The target is the Fam-a protein of Plasmodium.

Target sequence: MQFYNMFLEKIARMYTPNLVMIQQRCKKHPWSREKYFYAIAAKFKISENKTIFVMASANIIDHNRKNKKYFENKIVESANLFQAEIDSEDYIRNGELKKMFVNLSGYIVEKRKNHIYIIYVDSVNGIHILII

Starting nanobody binder, numbered sequentially: QVQLVESGGGSVQAGGSLRLSCAASGSLSSFLFLGWYRQAPGKQRELVAAIILGFLLEYADFVKGRFTISRDNAKNTVYLQMNSLKPEDTAVYYCKAIDLFSGSDPDEYSYWGQGTQVTVSS

Predicted complex (target, then binder):
Amino acid sequence: MQFYNMFLEKIARMYTPNLVMIQQRCKKHPWSREKYFYAIAAKFKISENKTIFVMASANIIDHNRKNKKYFENKIVESANLFQAEIDSEDYIRNGELKKMFVNLSGYIVEKRKNHIYIIYVDSVNGIHILII
Amino acid sequence: QVQLVESGGGSVQAGGSLRLSCAASGSLSSFLFLGWYRQAPGKQRELVAAIILGFLLEYADFVKGRFTISRDNAKNTVYLQMNSLKPEDTAVYYCKAIDLFSGSDPDEYSYWGQGTQVTVSS
Repeated sequence: MQFYNMFLEKIARMYTPNLVMIQQRCKKHPWSREKYFYAIAAKFKISENKTIFVMASANIIDHNRKNKKYFENKIVESANLFQAEIDSEDYIRNGELKKMFVNLSGYIVEKRKNHIYIIYVDSVNGIHILII
Repeated sequence: QVQLVESGGGSVQAGGSLRLSCAASGSLSSFLFLGWYRQAPGKQRELVAAIILGFLLEYADFVKGRFTISRDNAKNTVYLQMNSLKPEDTAVYYCKAIDLFSGSDPDEYSYWGQGTQVTVSS
């Protein structure tokens, strides 16, 4: 039996077209406990040819009955003042998934004449590294 | 809401130096972007230097090697050390910060200072 990684991402709430709450789910093996996190994700241009994409977890009340820990973001301090509530699926509310979070993950896309440069940052406090 | 106040502008002869300061009303550790822009008369506002994601330093090609961006977290202040100034560096210099969680610009979550004038004479 081949094992596989599953990775799902959805927009849980849209604040603006450039600012959303996302839910990511990940499962490495069919028998392993699936993991999830919520994060605030955004994109913004810093120059004509440079755009930053970023996500960071904040204090998001997801109604997981088995995990009520506060998350302290150790990189983005203002995230600790942000609180939101989301109606999560039953499998999250029932504590069926392992709750994770991300301090900061992002990348910078720079367009040049013949190339697109991508520099990305991942602060590991979670389950995966995103390769682009 | 974040407030940014620039200072340190002024007039200087070519070859001289200036240090610009941008004092923020909140912790710099909350900003995913801290940067300096400039706008000369009749030109578009352009990026000069930035601290991205808390650590990555970016400089525009025209200022590399002459300017240095830095910060003092204890003073909530970002600096632009400008050396070997040229007349073409004459502009209003603006500080910009981006904070996803402070919520003041619904489209970009960005904050601008009011600017400080730098004038370089030959």

All structures and binding effects described here are computed predictions, not experimental findings.

## Mutant 1: position 32

With isoleucine in place of Leu32 in CDR1, the nanobody is predicted to bind more strongly than the starting design. The side chain keeps its contact with target Val54 and trades Val76 for Phe44. Isoleucine branches nearer the backbone, a shape that may suit this hydrophobic patch better. The edit is carried forward.

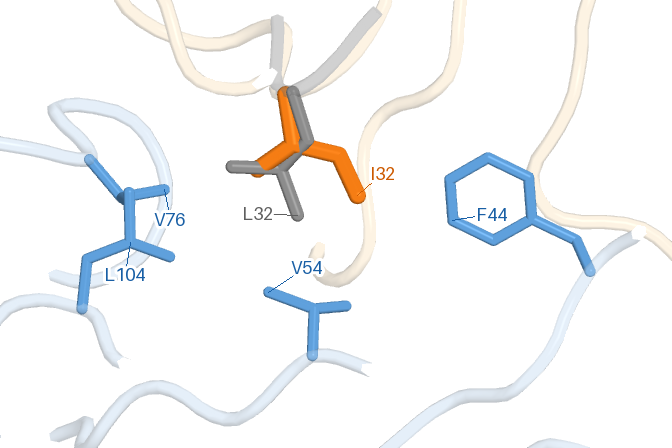
Isoleucine (orange) in place of Leu32 (gray), with target Phe44, Val54, Val76 and Leu104 (blue). Here and below, any dashes link polar atoms that lie close in one sampled model; the description keeps to bonds found in a majority of the models.

## Mutant 2: position 98

With glutamate in place of Ile98 in CDR3, the modelled grip is far looser than that of the best design so far. Both side chains lie against target Phe44, but a carboxylate probably pays to shed water beside that nonpolar ring. Binder Ser30 and Tyr109 also lose hydrogen bonds to the target backbone. Ile98 stays.

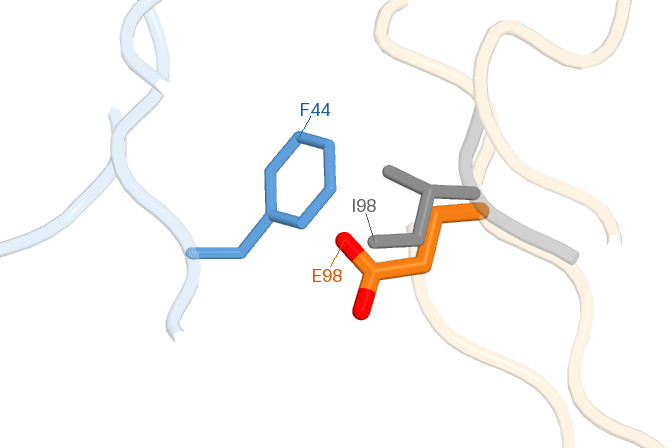
Glutamate in place of Ile98, with target Phe44.

## Mutant 3: positions 101 and 102

Glycine in place of Phe101 and arginine in place of Ser102, both in CDR3, are together very harmful to predicted binding. Ser102 has no stable contact, whereas Phe101 nestles among target Ile40, Ala56, Ala58, Val76, Ser78, Ala79 and Phe82. Losing that ring is a likely cause, but the mutant cannot be placed reliably on the target, and arginine may contribute. Neither edit is kept.

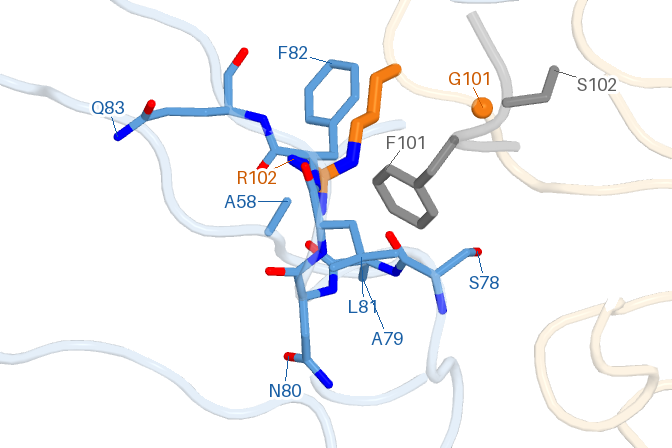
Glycine and arginine in place of Phe101 and Ser102, overlaid on the earlier pose near target Ala58, Ser78, Ala79 and Phe82.

## Mutant 4: positions 29 and 52

The mutant with threonine in place of Ser29 in CDR1 and tyrosine in place of Ile52 in CDR2 is a much weaker predicted binder. Thr29 hydrogen-bonds to target Glu77 but loses serine's backbone-to-backbone bond with it. Tyr52 keeps contact with target Ile52 and Ile108 and adds Ile46. Either the lost backbone pairing or the bulkier ring could be responsible, and both edits are dropped.

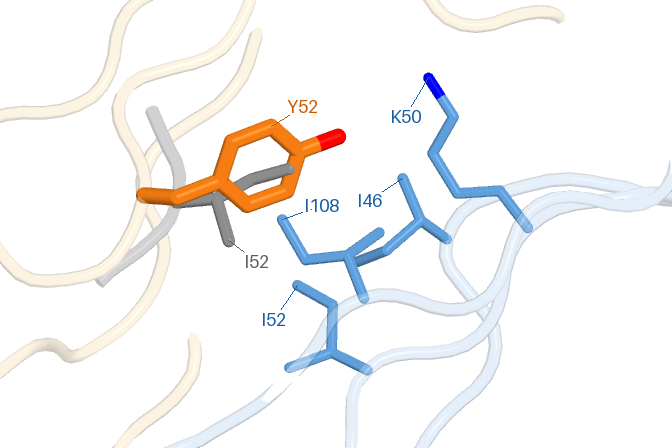
Tyrosine in place of binder Ile52, with target Ile46, Lys50, Ile52 and Ile108.

## Mutant 5: positions 33 and 101

With leucine in place of Phe33 in CDR1 and valine in place of Phe101, the computed grip is far looser than before. Phe33 had rested on target Phe44 and Ile46, and Phe101 had filled its pocket. No dependable binding arrangement emerges for the mutant, perhaps because the smaller side chains leave gaps. Both phenylalanines stay.

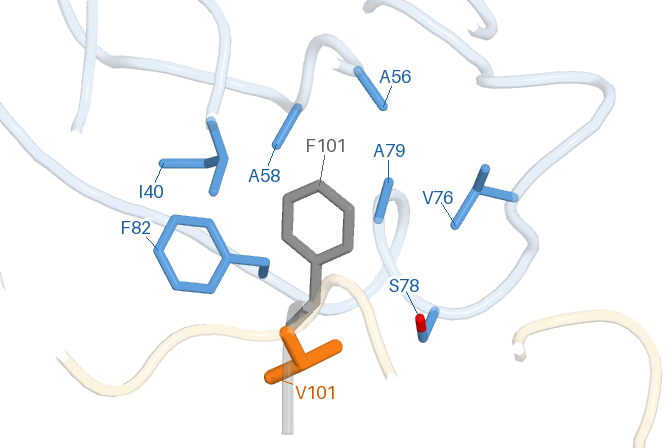
Valine in place of Phe101, overlaid on the earlier pose near target Ile40, Ala56, Val76 and Phe82.

## Mutant 6: positions 27 and 100

Leucine in place of Ser27 in CDR1, with phenylalanine in place of Leu100 in CDR3, greatly harms predicted binding. Phe100 extends beyond target Val54 to Leu19, Ile40, Ala42 and Phe44. However, Leu27 cannot make serine's hydrogen bond to target Glu77, and binder Tyr109 loses its bond to the backbone of target Lys43. The broader packing apparently fails to compensate, and the pair is discarded.

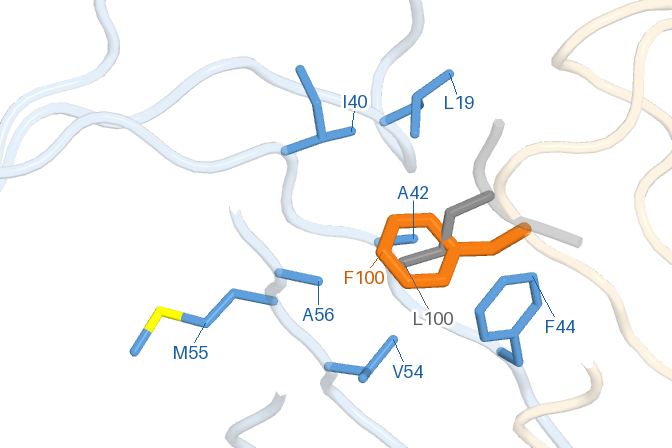
Phenylalanine in place of Leu100, with target Leu19, Ile40, Ala42, Phe44 and Val54.

## Mutant 7: position 98

With tryptophan in place of Ile98, predicted binding is about the same as in the best design so far. The indole keeps target Phe44 and reaches Ala42 and Val54, but binder Ser27, Ile32 and Tyr109 each lose a contact. Gains and losses may cancel, suggesting that this site accepts bulk more readily than negative charge. Ile98 is retained.

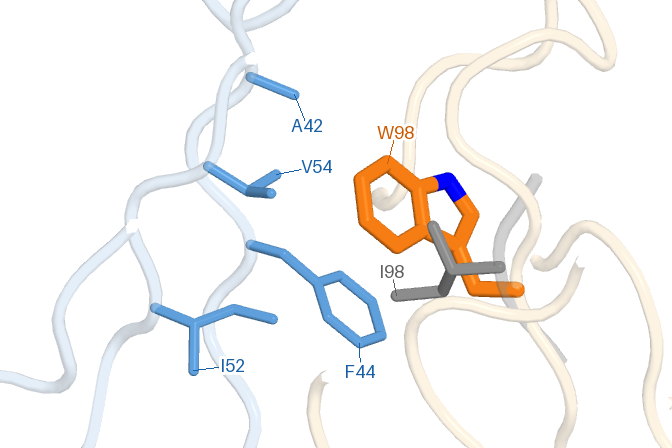
Tryptophan in place of Ile98, with target Ala42, Phe44, Ile52 and Val54.

## Mutant 8: positions 32 and 33

With leucine in place of Ile32 and tyrosine in place of Phe33, the expected grip is far looser. Leu32 keeps target Phe44 and Val54 and adds Leu104, while Tyr33 holds Ile46 but loses Phe44. Binder Tyr37 also loses its hydrogen bond to the backbone of target Ile46. The added hydroxyl may disturb this nonpolar patch, though the mutant also reverses an earlier gain. Neither edit is kept.

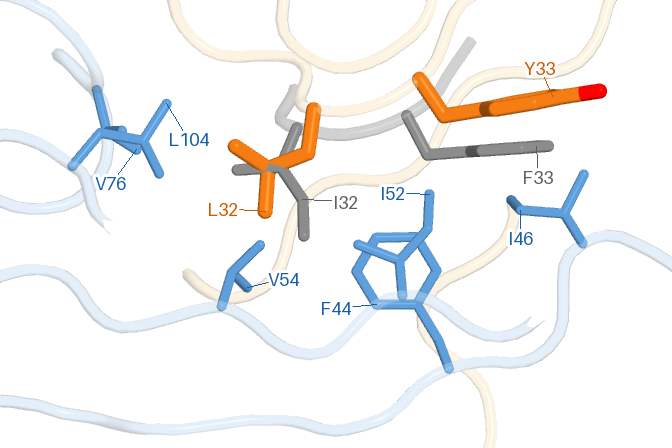
Leucine and tyrosine in place of Ile32 and Phe33, with target Phe44, Ile46, Val54 and Leu104.

## Mutant 9: positions 29 and 106

Asparagine in place of Ser29, with alanine in place of Pro106 in CDR3, benefits predicted binding. Asn29 preserves the backbone pairing with target Glu77 and adds another hydrogen bond to it, as suits an amide beside a carboxylate. Pro106 only grazes target Tyr15 and Thr16, and Ala106 makes no lasting contact. The new bond is a plausible cause, although removing proline could also relax the loop. Both edits are carried forward.

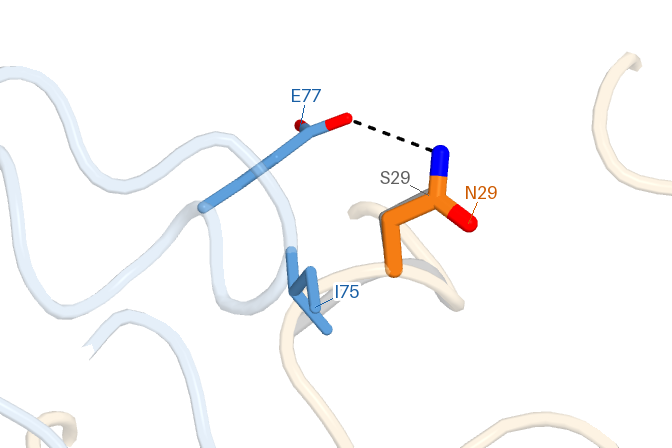
Asparagine in place of Ser29, with target Ile75 and Glu77.

## Mutant 10: positions 54 and 109

The mutant with leucine in place of Gly54 in CDR2 and arginine in place of Tyr109 in CDR3 is a stronger predicted binder than the best design so far. Leu54 meets target Ile75 where glycine had no consistent partner, and binder Leu53 and Leu56 gain contacts nearby. Arg109 still lies against target Leu19 but lacks tyrosine's bond to the Lys43 backbone. Fuller hydrophobic packing by CDR2 may explain the gain, though neither edit is tested alone. Both are kept.

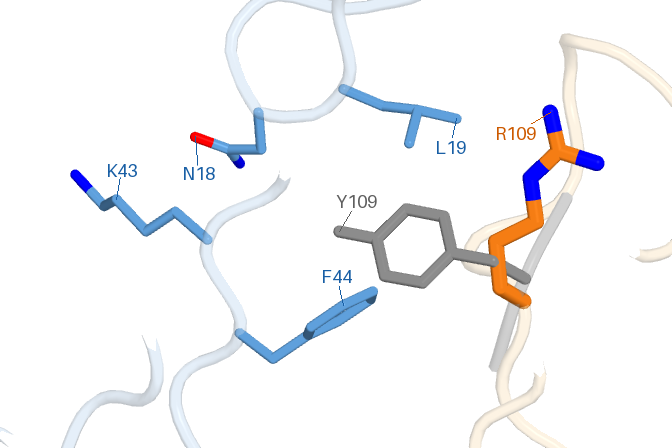
Arginine in place of Tyr109, with target Asn18, Leu19, Lys43 and Phe44.

## Mutant 11: position 101

With tyrosine in place of Phe101, the modelled grip is far looser than before. Tyrosine gives up the pocket contacts and merely brushes target Phe82, while binder Asn29 and Ser30 each lose a hydrogen bond. The only chemical difference is a hydroxyl, so the pocket is probably too snug or too nonpolar to accept it. Phe101 stays.

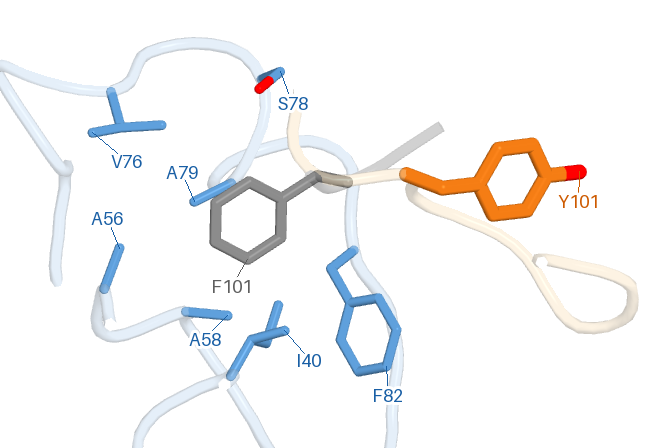
Tyrosine in place of Phe101, with target Ile40, Ala56, Ala58 and Phe82.

## Mutant 12: position 30

Asparagine in place of Ser30 in CDR1 is of little consequence for predicted binding. It reproduces serine's packing and hydrogen bonds with target Ser78, so either small polar residue seems to serve. The edit is not adopted.

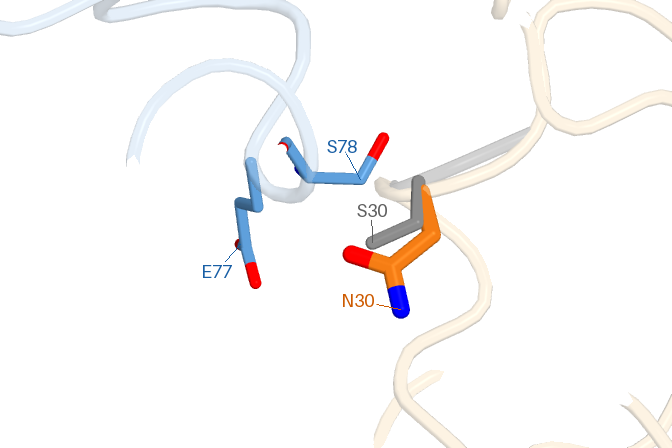
Asparagine in place of Ser30, with target Glu77 and Ser78.

## Mutant 13: positions 33 and 56

With tryptophan in place of Phe33 and aspartate in place of Leu56 in CDR2, the nanobody is predicted to bind more weakly. Trp33 keeps target Ile46 and Ile52 and adds Phe44, but binder Tyr37 loses its hydrogen bond. Leu56 had covered target Ile108, Ile119, Val121 and Ile127, whereas Asp56 scarcely reaches Ile108. A short, charged side chain probably suits this greasy surface poorly, though tryptophan may share the blame. Both edits are dropped.

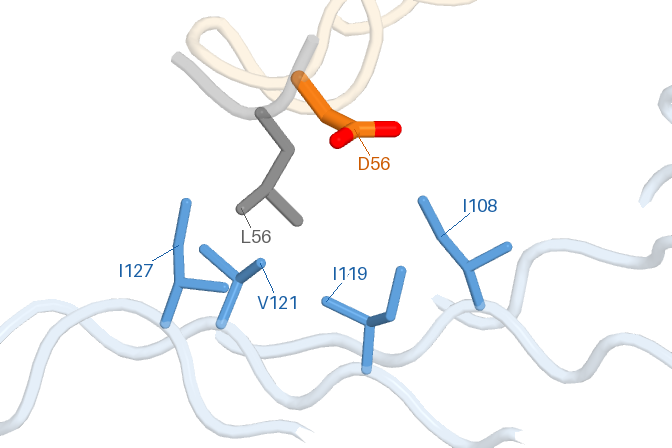
Aspartate in place of Leu56, with target Ile108, Ile119, Val121 and Ile127.

## Mutant 14: position 101

With methionine in place of Phe101, the computed grip is much looser. Methionine touches the same pocket residues except target Val76, and binder Asp61 loses its salt bridge to target Arg112. These changes hardly explain so large an effect; a flexible chain may fill the pocket less well than a flat, rigid ring. Phe101 is retained.

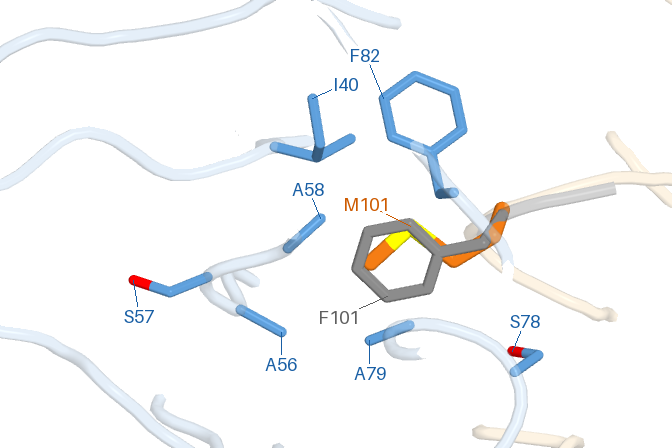
Methionine in place of Phe101, with target Ile40, Ala56, Ala58 and Phe82.

## Mutant 15: positions 54 and 105

Methionine in place of Leu54, with phenylalanine in place of Asp105 in CDR3, leaves predicted binding essentially unchanged. Met54 reaches beyond target Ile75 to Val76 and Leu104, and Phe105 beyond target Tyr15 to Thr16 and Leu19. Binder Leu56, however, loses target Val121 and Ile127, which may offset the gains. Neither edit is adopted.

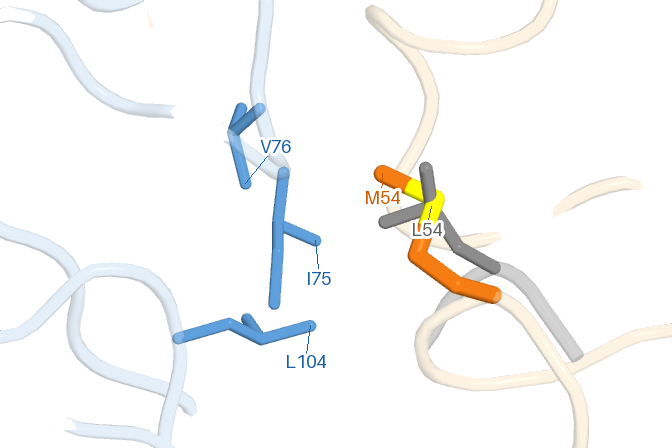
Methionine in place of Leu54, with target Ile75, Val76 and Leu104.

## The final design

The best design overall is mutant 10, which differs from the start by carrying Asn29, Ile32, Leu54, Ala106 and Arg109. It is predicted to bind far better than the starting nanobody, and its interface is modelled with confidence.

Final sequence: QVQLVESGGGSVQAGGSLRLSCAASGSLNSFIFLGWYRQAPGKQRELVAAIILLFLLEYADFVKGRFTISRDNAKNTVYLQMNSLKPEDTAVYYCKAIDLFSGSDADERSYWGQGTQVTVSS

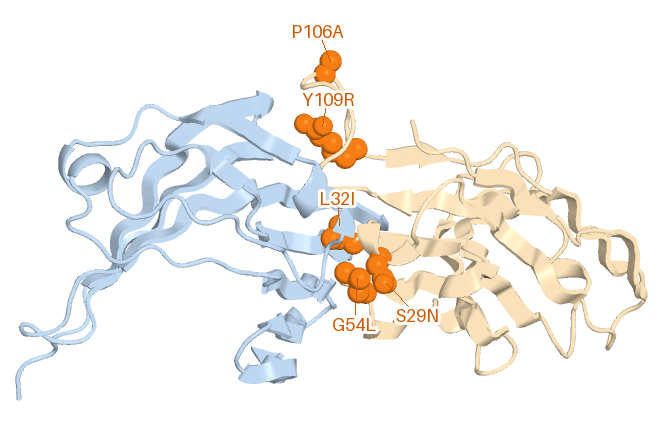
The final complex, with the target pale blue, the binder pale orange and side chains that differ from the start as orange spheres.

## What the target wants

The predictions favor a largely hydrophobic binder surface with well-placed hydrogen bonds. The clearest preference is for phenylalanine at binder position 101, in the pocket that includes target Ile40, Ala56 and Phe82. Even tyrosine and methionine are poor substitutes.

Along the target strands bearing Phe44, Ile46 and Val54, the favored binder has isoleucine at 32, phenylalanine at 33, leucine at 100 and a nonpolar residue at 98. In CDR2, aliphatic side chains at 52, 53, 54 and 56 cover a surface that includes target Ile75, Ile108 and Val121. Small polar residues at binder positions 27, 29 and 30 hydrogen-bond to target Glu77 and Ser78. Support for positions 32, 98, 101 and 30 comes from single edits; the rest depends on paired edits or contacts alone.

The predictions argue against placing carboxylates on the hydrophobic patches, replacing Phe101, or trading hydrogen bonds for bulk. A larger side chain often touches more of this target without improving predicted binding.